The target was a DUF2690 domain-containing protein from Cyanophyceae, the cyanobacteria, possibly one domain of a longer chain.

Target sequence: MKYSQFCSIGLLAALSIGLSFSSAEETLADDPQCRGASCTDRNPVEFRCDQDAVVDEEIRKSVYRRQDSEQPQEIIIQRMYSPSCQANWTRAYIPSETYLFMRQDLSNGEQPTYGLVYVTGTGYFWADSNMSSSEVTNQACVSLSTGVWFWYDRYCTIFD

The binder was a nanobody, numbered sequentially along the chain shown rather than by an antibody scheme.

Starting design, the first parent: QVQLVESGGGLVQAGGSLRLSCAASGRTFDIIAMGWFRQAPGKEREFVAVVEVTRGITDYAHSVKGRFTISRDNAKNTVYLQMNSLKPEDTAVYYCAVTVLGSPTRTFAYWGQGTQVTVSS

Here is the predicted structure of the unmutated complex.
Amino acid sequence: MKYSQFCSIGLLAALSIGLSFSSAEETLADDPQCRGASCTDRNPVEFRCDQDAVVDEEIRKSVYRRQDSEQPQEIIIQRMYSPSCQANWTRAYIPSETYLFMRQDLSNGEQPTYGLVYVTGTGYFWADSNMSSSEVTNQACVSLSTGVWFWYDRYCTIFD
Amino acid sequence: QVQLVESGGGLVQAGGSLRLSCAASGRTFDIIAMGWFRQAPGKEREFVAVVEVTRGITDYAHSVKGRFTISRDNAKNTVYLQMNSLKPEDTAVYYCAVTVLGSPTRTFAYWGQGTQVTVSS
């Protein structure tokens, strides 16, 4: 304990000195490592936001990418929510060459992108974006490469 | 919103070289490709070169391949066009442009004001 910071000074609790203790880096390692805006662009697993995450919105879209398949395939887009982190991110079932991200709907009319992740792989697979604050109206998004030059098609949940 | 500022244009003799720069500022996290276009008097604007941010993949107009090189400095959000072996037909206003994530159209969303390149014979 740094400088014996465990509070054996219960008598001094009358002091407004907050009990100051550097107990337990293990305790800090178990807590969520960000909240709201501080989660922006951070990985949900690395920051322990995935442990209490739930799907709070989901859409499904039929897409056709000739480079992937001879027939239409279904993508799934989920908005994840972590109550402990107060953060959202995109979880999606999507093909290679896809961006996953969150968009916010700010009061000034701007809709910035956060939590951007680009994925490659074989076939269709599940992947996650990085996070955005849940304290701002937002939507979960993916952008799929069209296979033509640098163009992408975007699919998003609603803003809420 | 992304703002683009070009520099490096000027007058050069045929066979010479110039290096154009384009610095992006503002919401640069959304940029997925940065490129160069040019427009000569009386002609339509034409593609010159592009680099994709994520994979670093480049593409060039046939007329400049082998002579021009596009590159990017991620730390500065700056794209460069190294133009070697310049010809009089390279004379044009050169524009920097970016494609951003989230645009619903297949367009370059933001453009600079342009920089003049003049190649004398």

The target site combined strand residues (Glu97, Tyr99, Phe101, Arg103, Tyr118, Ser143, Ser145, Tyr152, Asp153, Arg154) with loop residues (Pro112, Thr113, Tyr114, Leu116, Thr146, Trp149, Phe150, Trp151). It was rich in aromatic rings, with a few charges among them. Every structure and every outcome below was computed; nothing was measured at the bench. Each candidate was compared with the parent, meaning the best design so far.

The first candidate carried R106N, in the binder's CDR3. The predicted effect was strongly negative, and the parent stayed. In the parent, binder Arg106 lay against target Trp151 and formed a salt bridge with target Asp153. The model could not place the asparagine variant reliably, so its new contacts could not be read. Asparagine has no charge to offer the aspartate, which probably contributed to the fall.

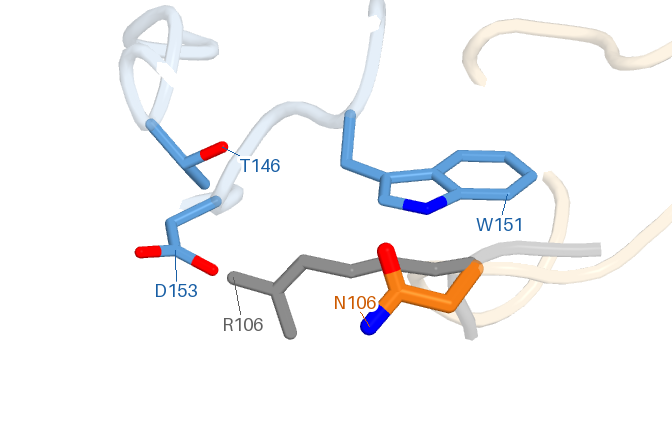
Close-up of R106N, with target residues Thr146, Trp151 and Asp153. Dashes in these pictures mark polar contacts in a single prediction; only those that persist from model to model count as bonds in the text.

Next came L101M, also in CDR3. By the score it was far inferior, so the parent was kept. Leu101 had rested against target Tyr99, Phe101 and Leu116, a greasy patch. Methionine is hydrophobic too, but longer and more flexible, and may have suited the patch less well. The binding pose was again uncertain, so this remained a guess.

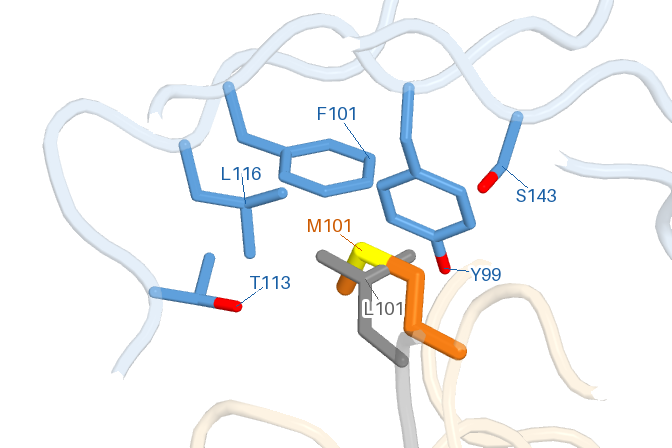
Close-up of L101M, with target residues Tyr99, Phe101, Thr113, Leu116 and Ser143.

The substitution G102R followed at the neighboring position. It was predicted to be much worse than the parent, which was retained. Gly102 had no side chain to present; its backbone hydrogen-bonded to target Arg154. Arginine brought bulk and a positive charge close to another positive charge, a likely handicap, although the variant's own pose was not dependable.

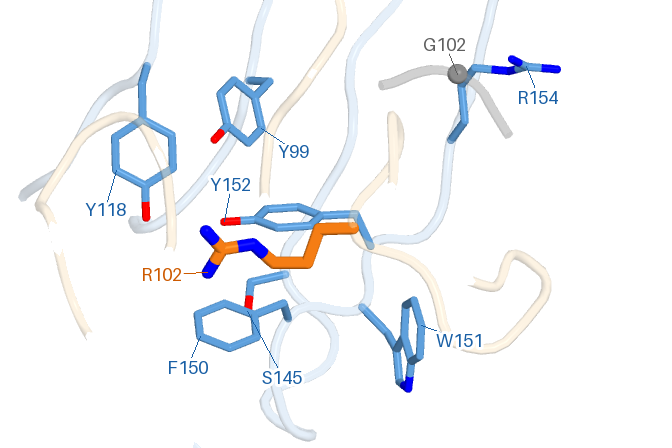
Close-up of G102R, laid onto the earlier design's pose, with target residues Tyr99, Tyr118, Ser145, Phe150, Trp151, Tyr152 and Arg154.

A double candidate joined D59M in CDR2 with R106Y in CDR3. The predicted effect was negative and large, and neither substitution was carried forward. Asp59 had hydrogen-bonded to target Trp149, while Arg106 held its salt bridge to Asp153. Methionine and tyrosine both lack the charges they replaced, which may have hurt. With the two changes made together and no trustworthy pose, the loss could not be divided between them.

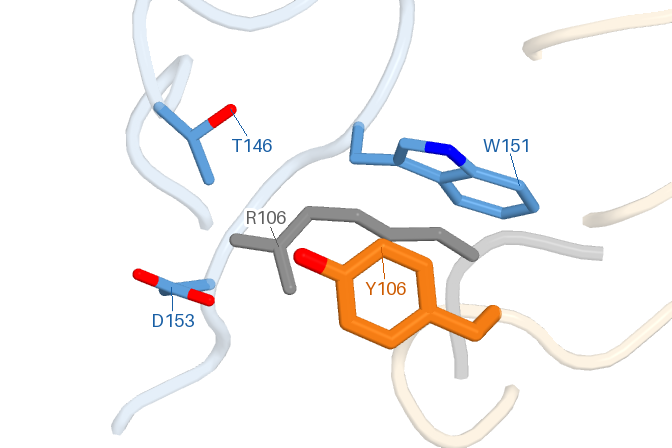
Close-up of R106Y from the double candidate, with target residues Thr146, Trp151 and Asp153.

R106I was then tried alone. It was far inferior by the score, and the parent stood. Isoleucine could in principle still meet the ring of target Trp151, but it is uncharged and cannot pair with Asp153. That missing charge was the simplest inference; no reliable contacts were modelled for the variant.

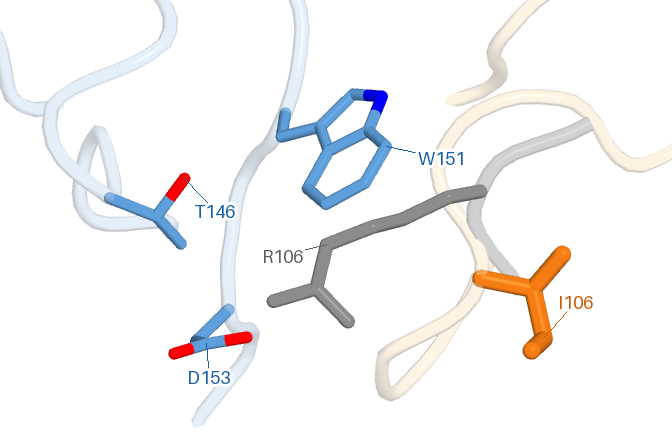
Close-up of R106I, with target residues Thr146, Trp151 and Asp153.

The same position next received glycine, as R106G. Here too the predicted effect was heavily negative, leaving the parent unchanged. Glycine removed the whole side chain, and with it any means of reaching Trp151 or pairing with Asp153 as Arg106 had. The model gave no firm placement to show what replaced those contacts.

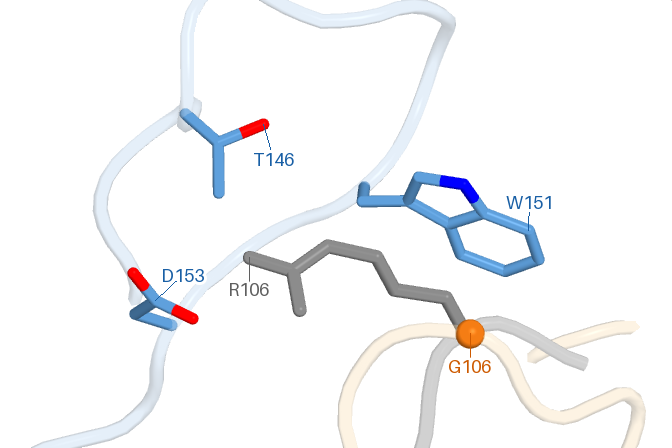
Close-up of R106G, with target residues Thr146, Trp151 and Asp153.

Position 101 was revisited with L101V. This candidate was superior by the score and became the new parent. Val101 kept the leucine's contacts with target Tyr99, Phe101 and Leu116 and also met Thr113. Elsewhere, binder Arg55 gained a hydrogen bond to target Ser145, and binder Thr105 came to rest against Asp153. A smaller hydrophobic side chain probably fitted this patch better.

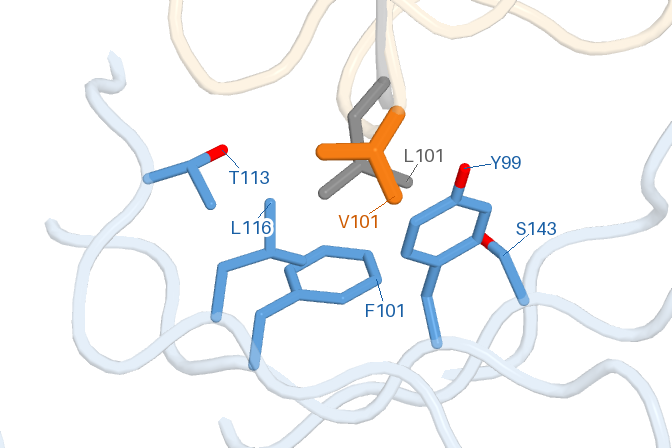
Close-up of L101V, with target residues Tyr99, Phe101, Thr113, Leu116 and Ser143.

On the valine-bearing parent, R106N was tested again. It was inferior, plainly though not drastically, and was dropped. This time the pose could be read: Asn106 still touched target Trp151, but the salt bridge to Asp153 was gone. The loss of that charge pairing was a reasonable explanation for the predicted drop.

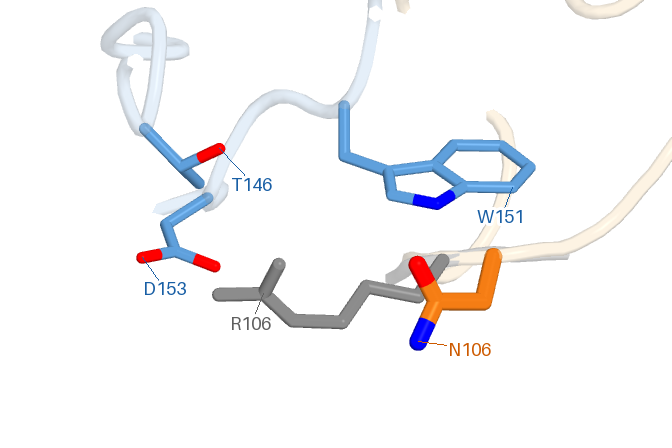
Close-up of R106N on the newer parent, with target residues Thr146, Trp151 and Asp153.

F108Y altered the aromatic residue near the end of CDR3. The predicted effect was negative, and severely so; the parent stayed. Phe108 had sat against target Phe150 and Trp151, whereas Tyr108 kept only a marginal contact with Phe150. Binder Arg27, Arg55 and Asp59 also lost their respective contacts with Tyr114, Ser145 and Trp149, while the backbone of Arg106 gained a hydrogen bond to that of Tyr152. Tyrosine's added hydroxyl may have been unwelcome beside such hydrophobic rings.

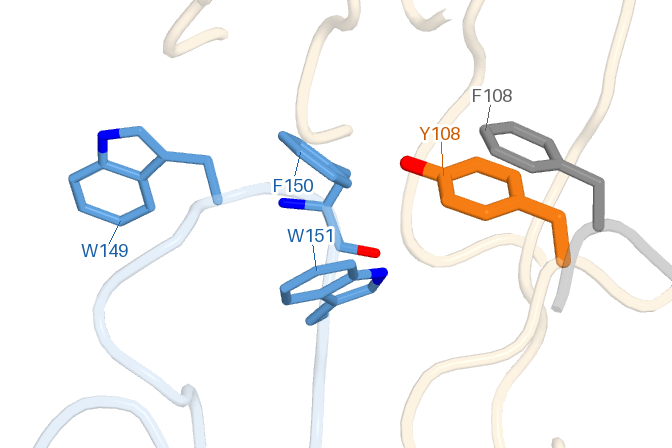
Close-up of F108Y, with target residues Trp149, Phe150 and Trp151.

In CDR2, E52D shortened an acidic side chain by one carbon. The score was essentially level, and the parent was kept. Asp52 preserved the glutamate's contact with target Phe150 and its hydrogen bond to Tyr152. Around it, binder Ile57 and Asp59 moved onto Phe150 as Ala33 and Phe108 left it, and the Arg106 backbone bonded to that of Tyr152. Keeping the same charge probably helped make the exchange neutral.

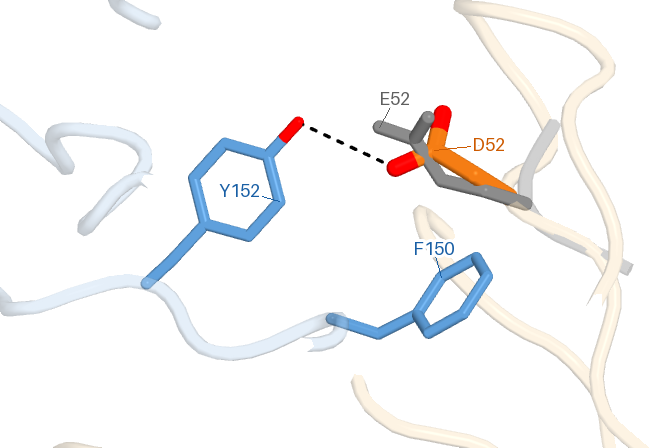
Close-up of E52D, with target residues Phe150 and Tyr152.

Proline was next at position 106, as R106P. By the score this was far inferior, and the parent remained. Proline is uncharged, so it could not replace the salt bridge between Arg106 and target Asp153, and it is also rigid, which may have disturbed the loop. The pose was too uncertain to distinguish these possibilities.

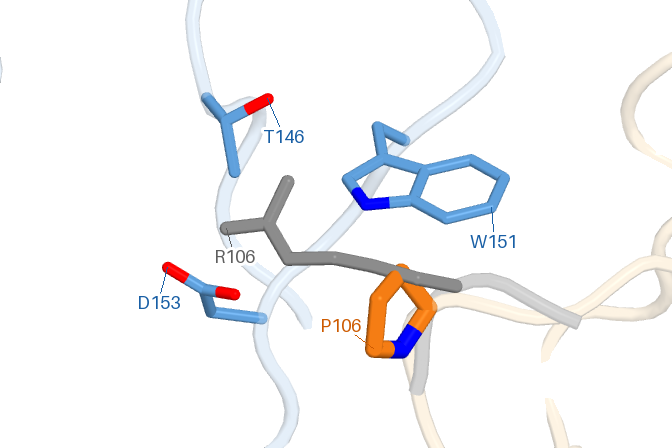
Close-up of R106P, with target residues Thr146, Trp151 and Asp153.

R106Y, seen before only alongside another change, was now tried alone. It was predicted to be worse than the parent, by a clear but not large margin, and was set aside. Tyr106 stayed against target Trp151 but lost the salt bridge to Asp153. Binder Thr105 made new hydrogen bonds to Asp153 and to the backbone of Tyr152, and Gln1 reached Pro112, while the Ser103 backbone let go of Arg154. An aromatic ring apparently did not make up for the missing positive charge.

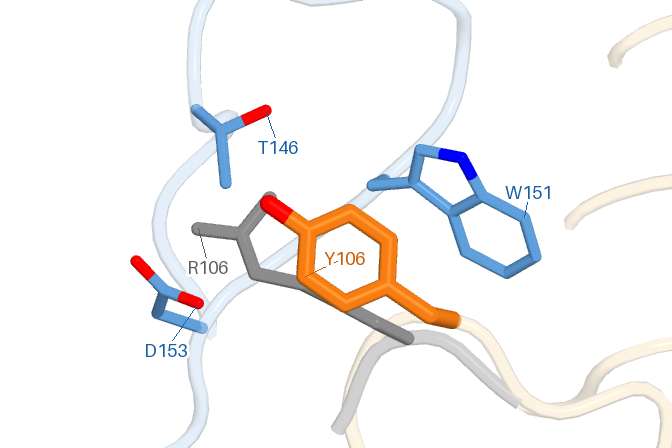
Close-up of R106Y as a single substitution, with target residues Thr146, Trp151 and Asp153.

Another double candidate paired I32R in CDR1 with R106N in CDR3. The predicted effect was strongly negative, and the parent was unchanged. Ile32 had lain against target Tyr99 and Tyr152, and Arg106 had its usual contacts with Trp151 and Asp153. R106N alone had cost less on this same parent, so I32R may well have added harm by putting a charge among the tyrosines. It was not tested alone, and the pose was unreliable.

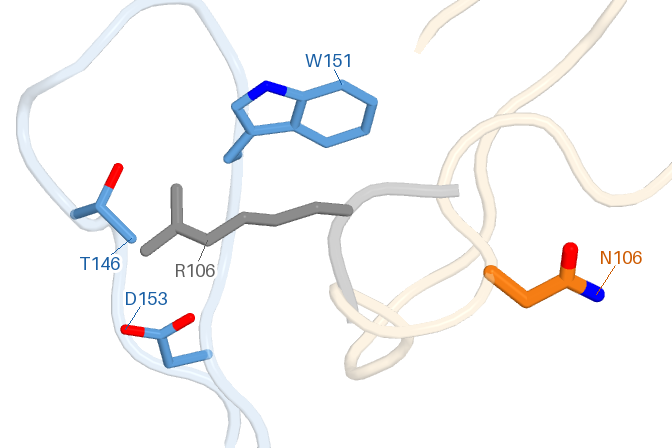
Close-up of R106N from the double candidate, laid onto the earlier design's pose, with target residues Thr146, Trp151 and Asp153.

Position 32 then received a hydrophobic replacement, I32M. It was superior by the score and became the parent. Met32 touched the same target residues as isoleucine had, Tyr99 and Tyr152, so the contacts did not explain the gain. They showed only that a longer, uncharged side chain was accommodated there.

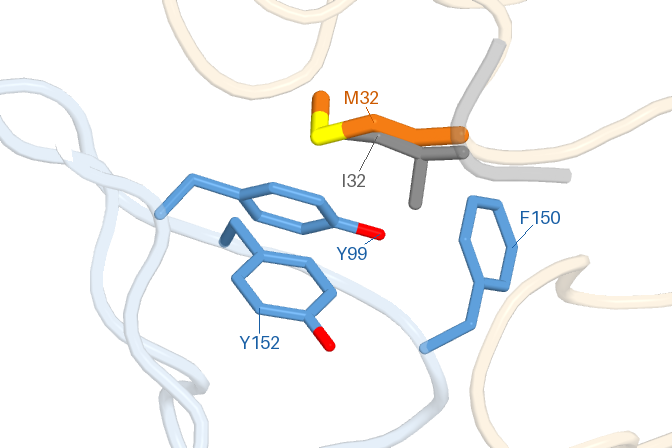
Close-up of I32M, with target residues Tyr99, Phe150 and Tyr152.

S103V returned to CDR3. This candidate was inferior, and the parent was kept. The backbone of Ser103 had hydrogen-bonded to target Arg154; with valine that bond disappeared, leaving only a faint contact. The bulkier side chain may have disturbed the backbone's approach, though the model did not establish this.

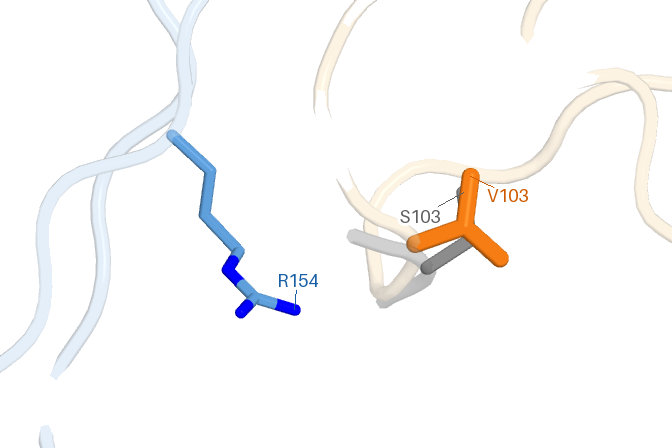
Close-up of S103V, with target residue Arg154.

The substitution T54E placed a longer, acidic side chain in CDR2. The predicted effect was positive, and the candidate became the parent. Thr54 had hydrogen-bonded to target Tyr99 and touched Tyr118. Glu54 lay against both tyrosines but made no hydrogen bond there, and binder Arg55 lost its own to Ser145. Greater reach across the tyrosines might have helped, but the listed contacts did not account for the improvement.

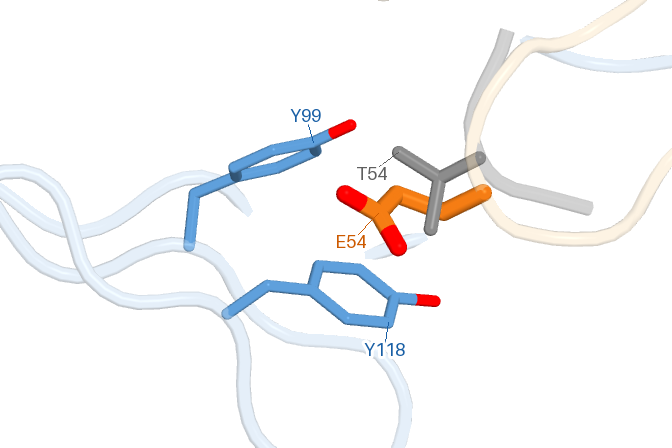
Close-up of T54E, with target residues Tyr99 and Tyr118.

A third pair combined A33V in CDR1 with F108W in CDR3. Together they were superior by the score, and both were carried forward. Val33 still met target Phe150, now with a larger hydrophobic side chain, while Trp108 kept Trp151 but gave up Phe150. Binder Ile57 and Asp59 moved onto Phe150, and the backbone of Val101 gained a hydrogen bond to Ser143. Added hydrophobic surface suited the aromatic site, but the gain could not be assigned to either substitution.

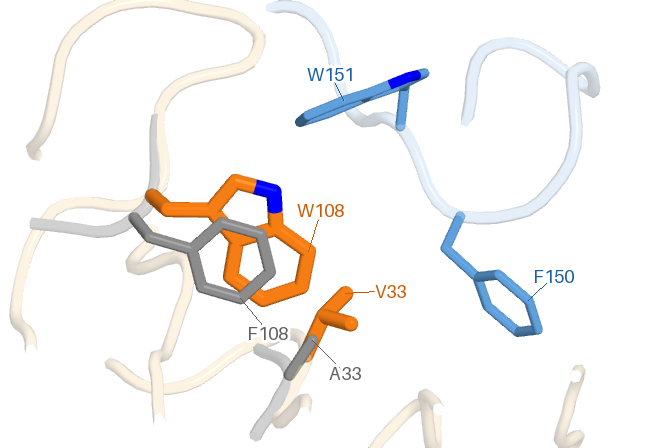
Close-up of F108W and A33V, with target residues Phe150 and Trp151.

E52K reversed the charge at position 52. The score barely distinguished it from the parent, which was retained. Glu52 had touched target Phe150 and Tyr152 and hydrogen-bonded to the latter. Lys52 kept the touching contacts, gave up that bond, and instead formed a salt bridge with Glu97 and a hydrogen bond to Ser145. Binder Arg55 also paired with Glu97, Val33 reached Tyr152, and Val50 reached Trp149. The new polar contacts may simply have offset the lost one.

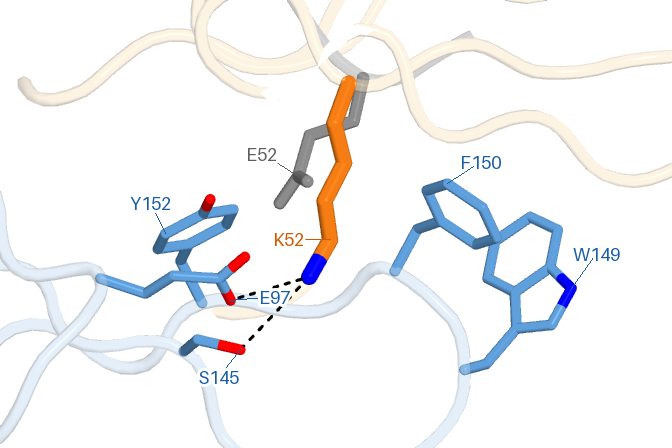
Close-up of E52K, with target residues Glu97, Ser145, Trp149, Phe150 and Tyr152.

The overall best was therefore the parent that entered this last comparison, carrying I32M, A33V, T54E, L101V and F108W. It was far superior to the starting design by the score, and its modelled interface was confident.

Best design: QVQLVESGGGLVQAGGSLRLSCAASGRTFDIMVMGWFRQAPGKEREFVAVVEVERGITDYAHSVKGRFTISRDNAKNTVYLQMNSLKPEDTAVYYCAVTVVGSPTRTWAYWGQGTQVTVSS

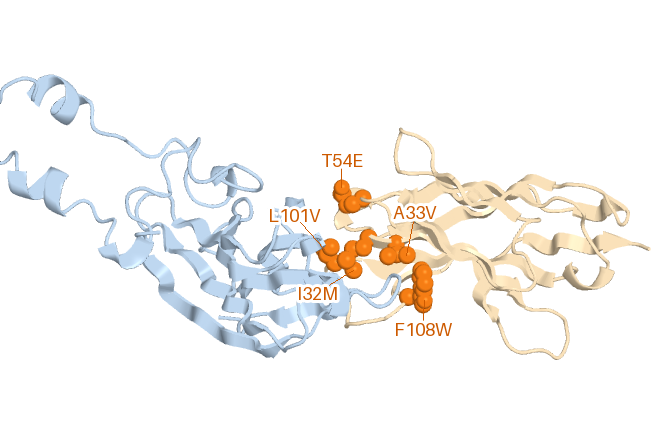
The whole final complex, with the target pale blue, the binder pale orange, and the side chains that differ from the start shown as orange spheres.

Taken together, the predictions favored a binder that covers the target's aromatic surface with well-fitted hydrophobic side chains and keeps a positive charge for Asp153. Position 106 gave the most consistent lesson: arginine touched Trp151 and paired with Asp153, and asparagine, tyrosine, isoleucine, glycine and proline were all predicted to be worse. Contact with the tryptophan alone was not enough.

At position 101, facing Tyr99, Phe101, Thr113 and Leu116, compact valine was favored over leucine, while methionine fared badly. Hydrophobicity mattered less there than fit. Next to it, Gly102 and Ser103 offered backbone hydrogen bonds to Arg154, and the bulkier replacements tried, arginine and valine respectively, were unfavorable.

Position 32 favored methionine against Tyr99 and Tyr152; arginine looked like a poor choice, but was judged only in combination. Position 54 favored glutamate over threonine beside Tyr99 and Tyr118, for reasons the contacts left open. Position 108 called for an aromatic side chain without tyrosine's hydroxyl: tryptophan beside Trp151 was favored, though only together with valine at position 33, facing Phe150.

Position 52 was tolerant, with glutamate, aspartate and lysine nearly equal by the score. Asp59 is best kept for its hydrogen bond to Trp149, but its replacement was never separated from a change at Arg106, so that advice is tentative. The main things to avoid were losing the charge at 106, adding bulk at 102 or 103, and assuming that similar hydrophobic side chains are interchangeable.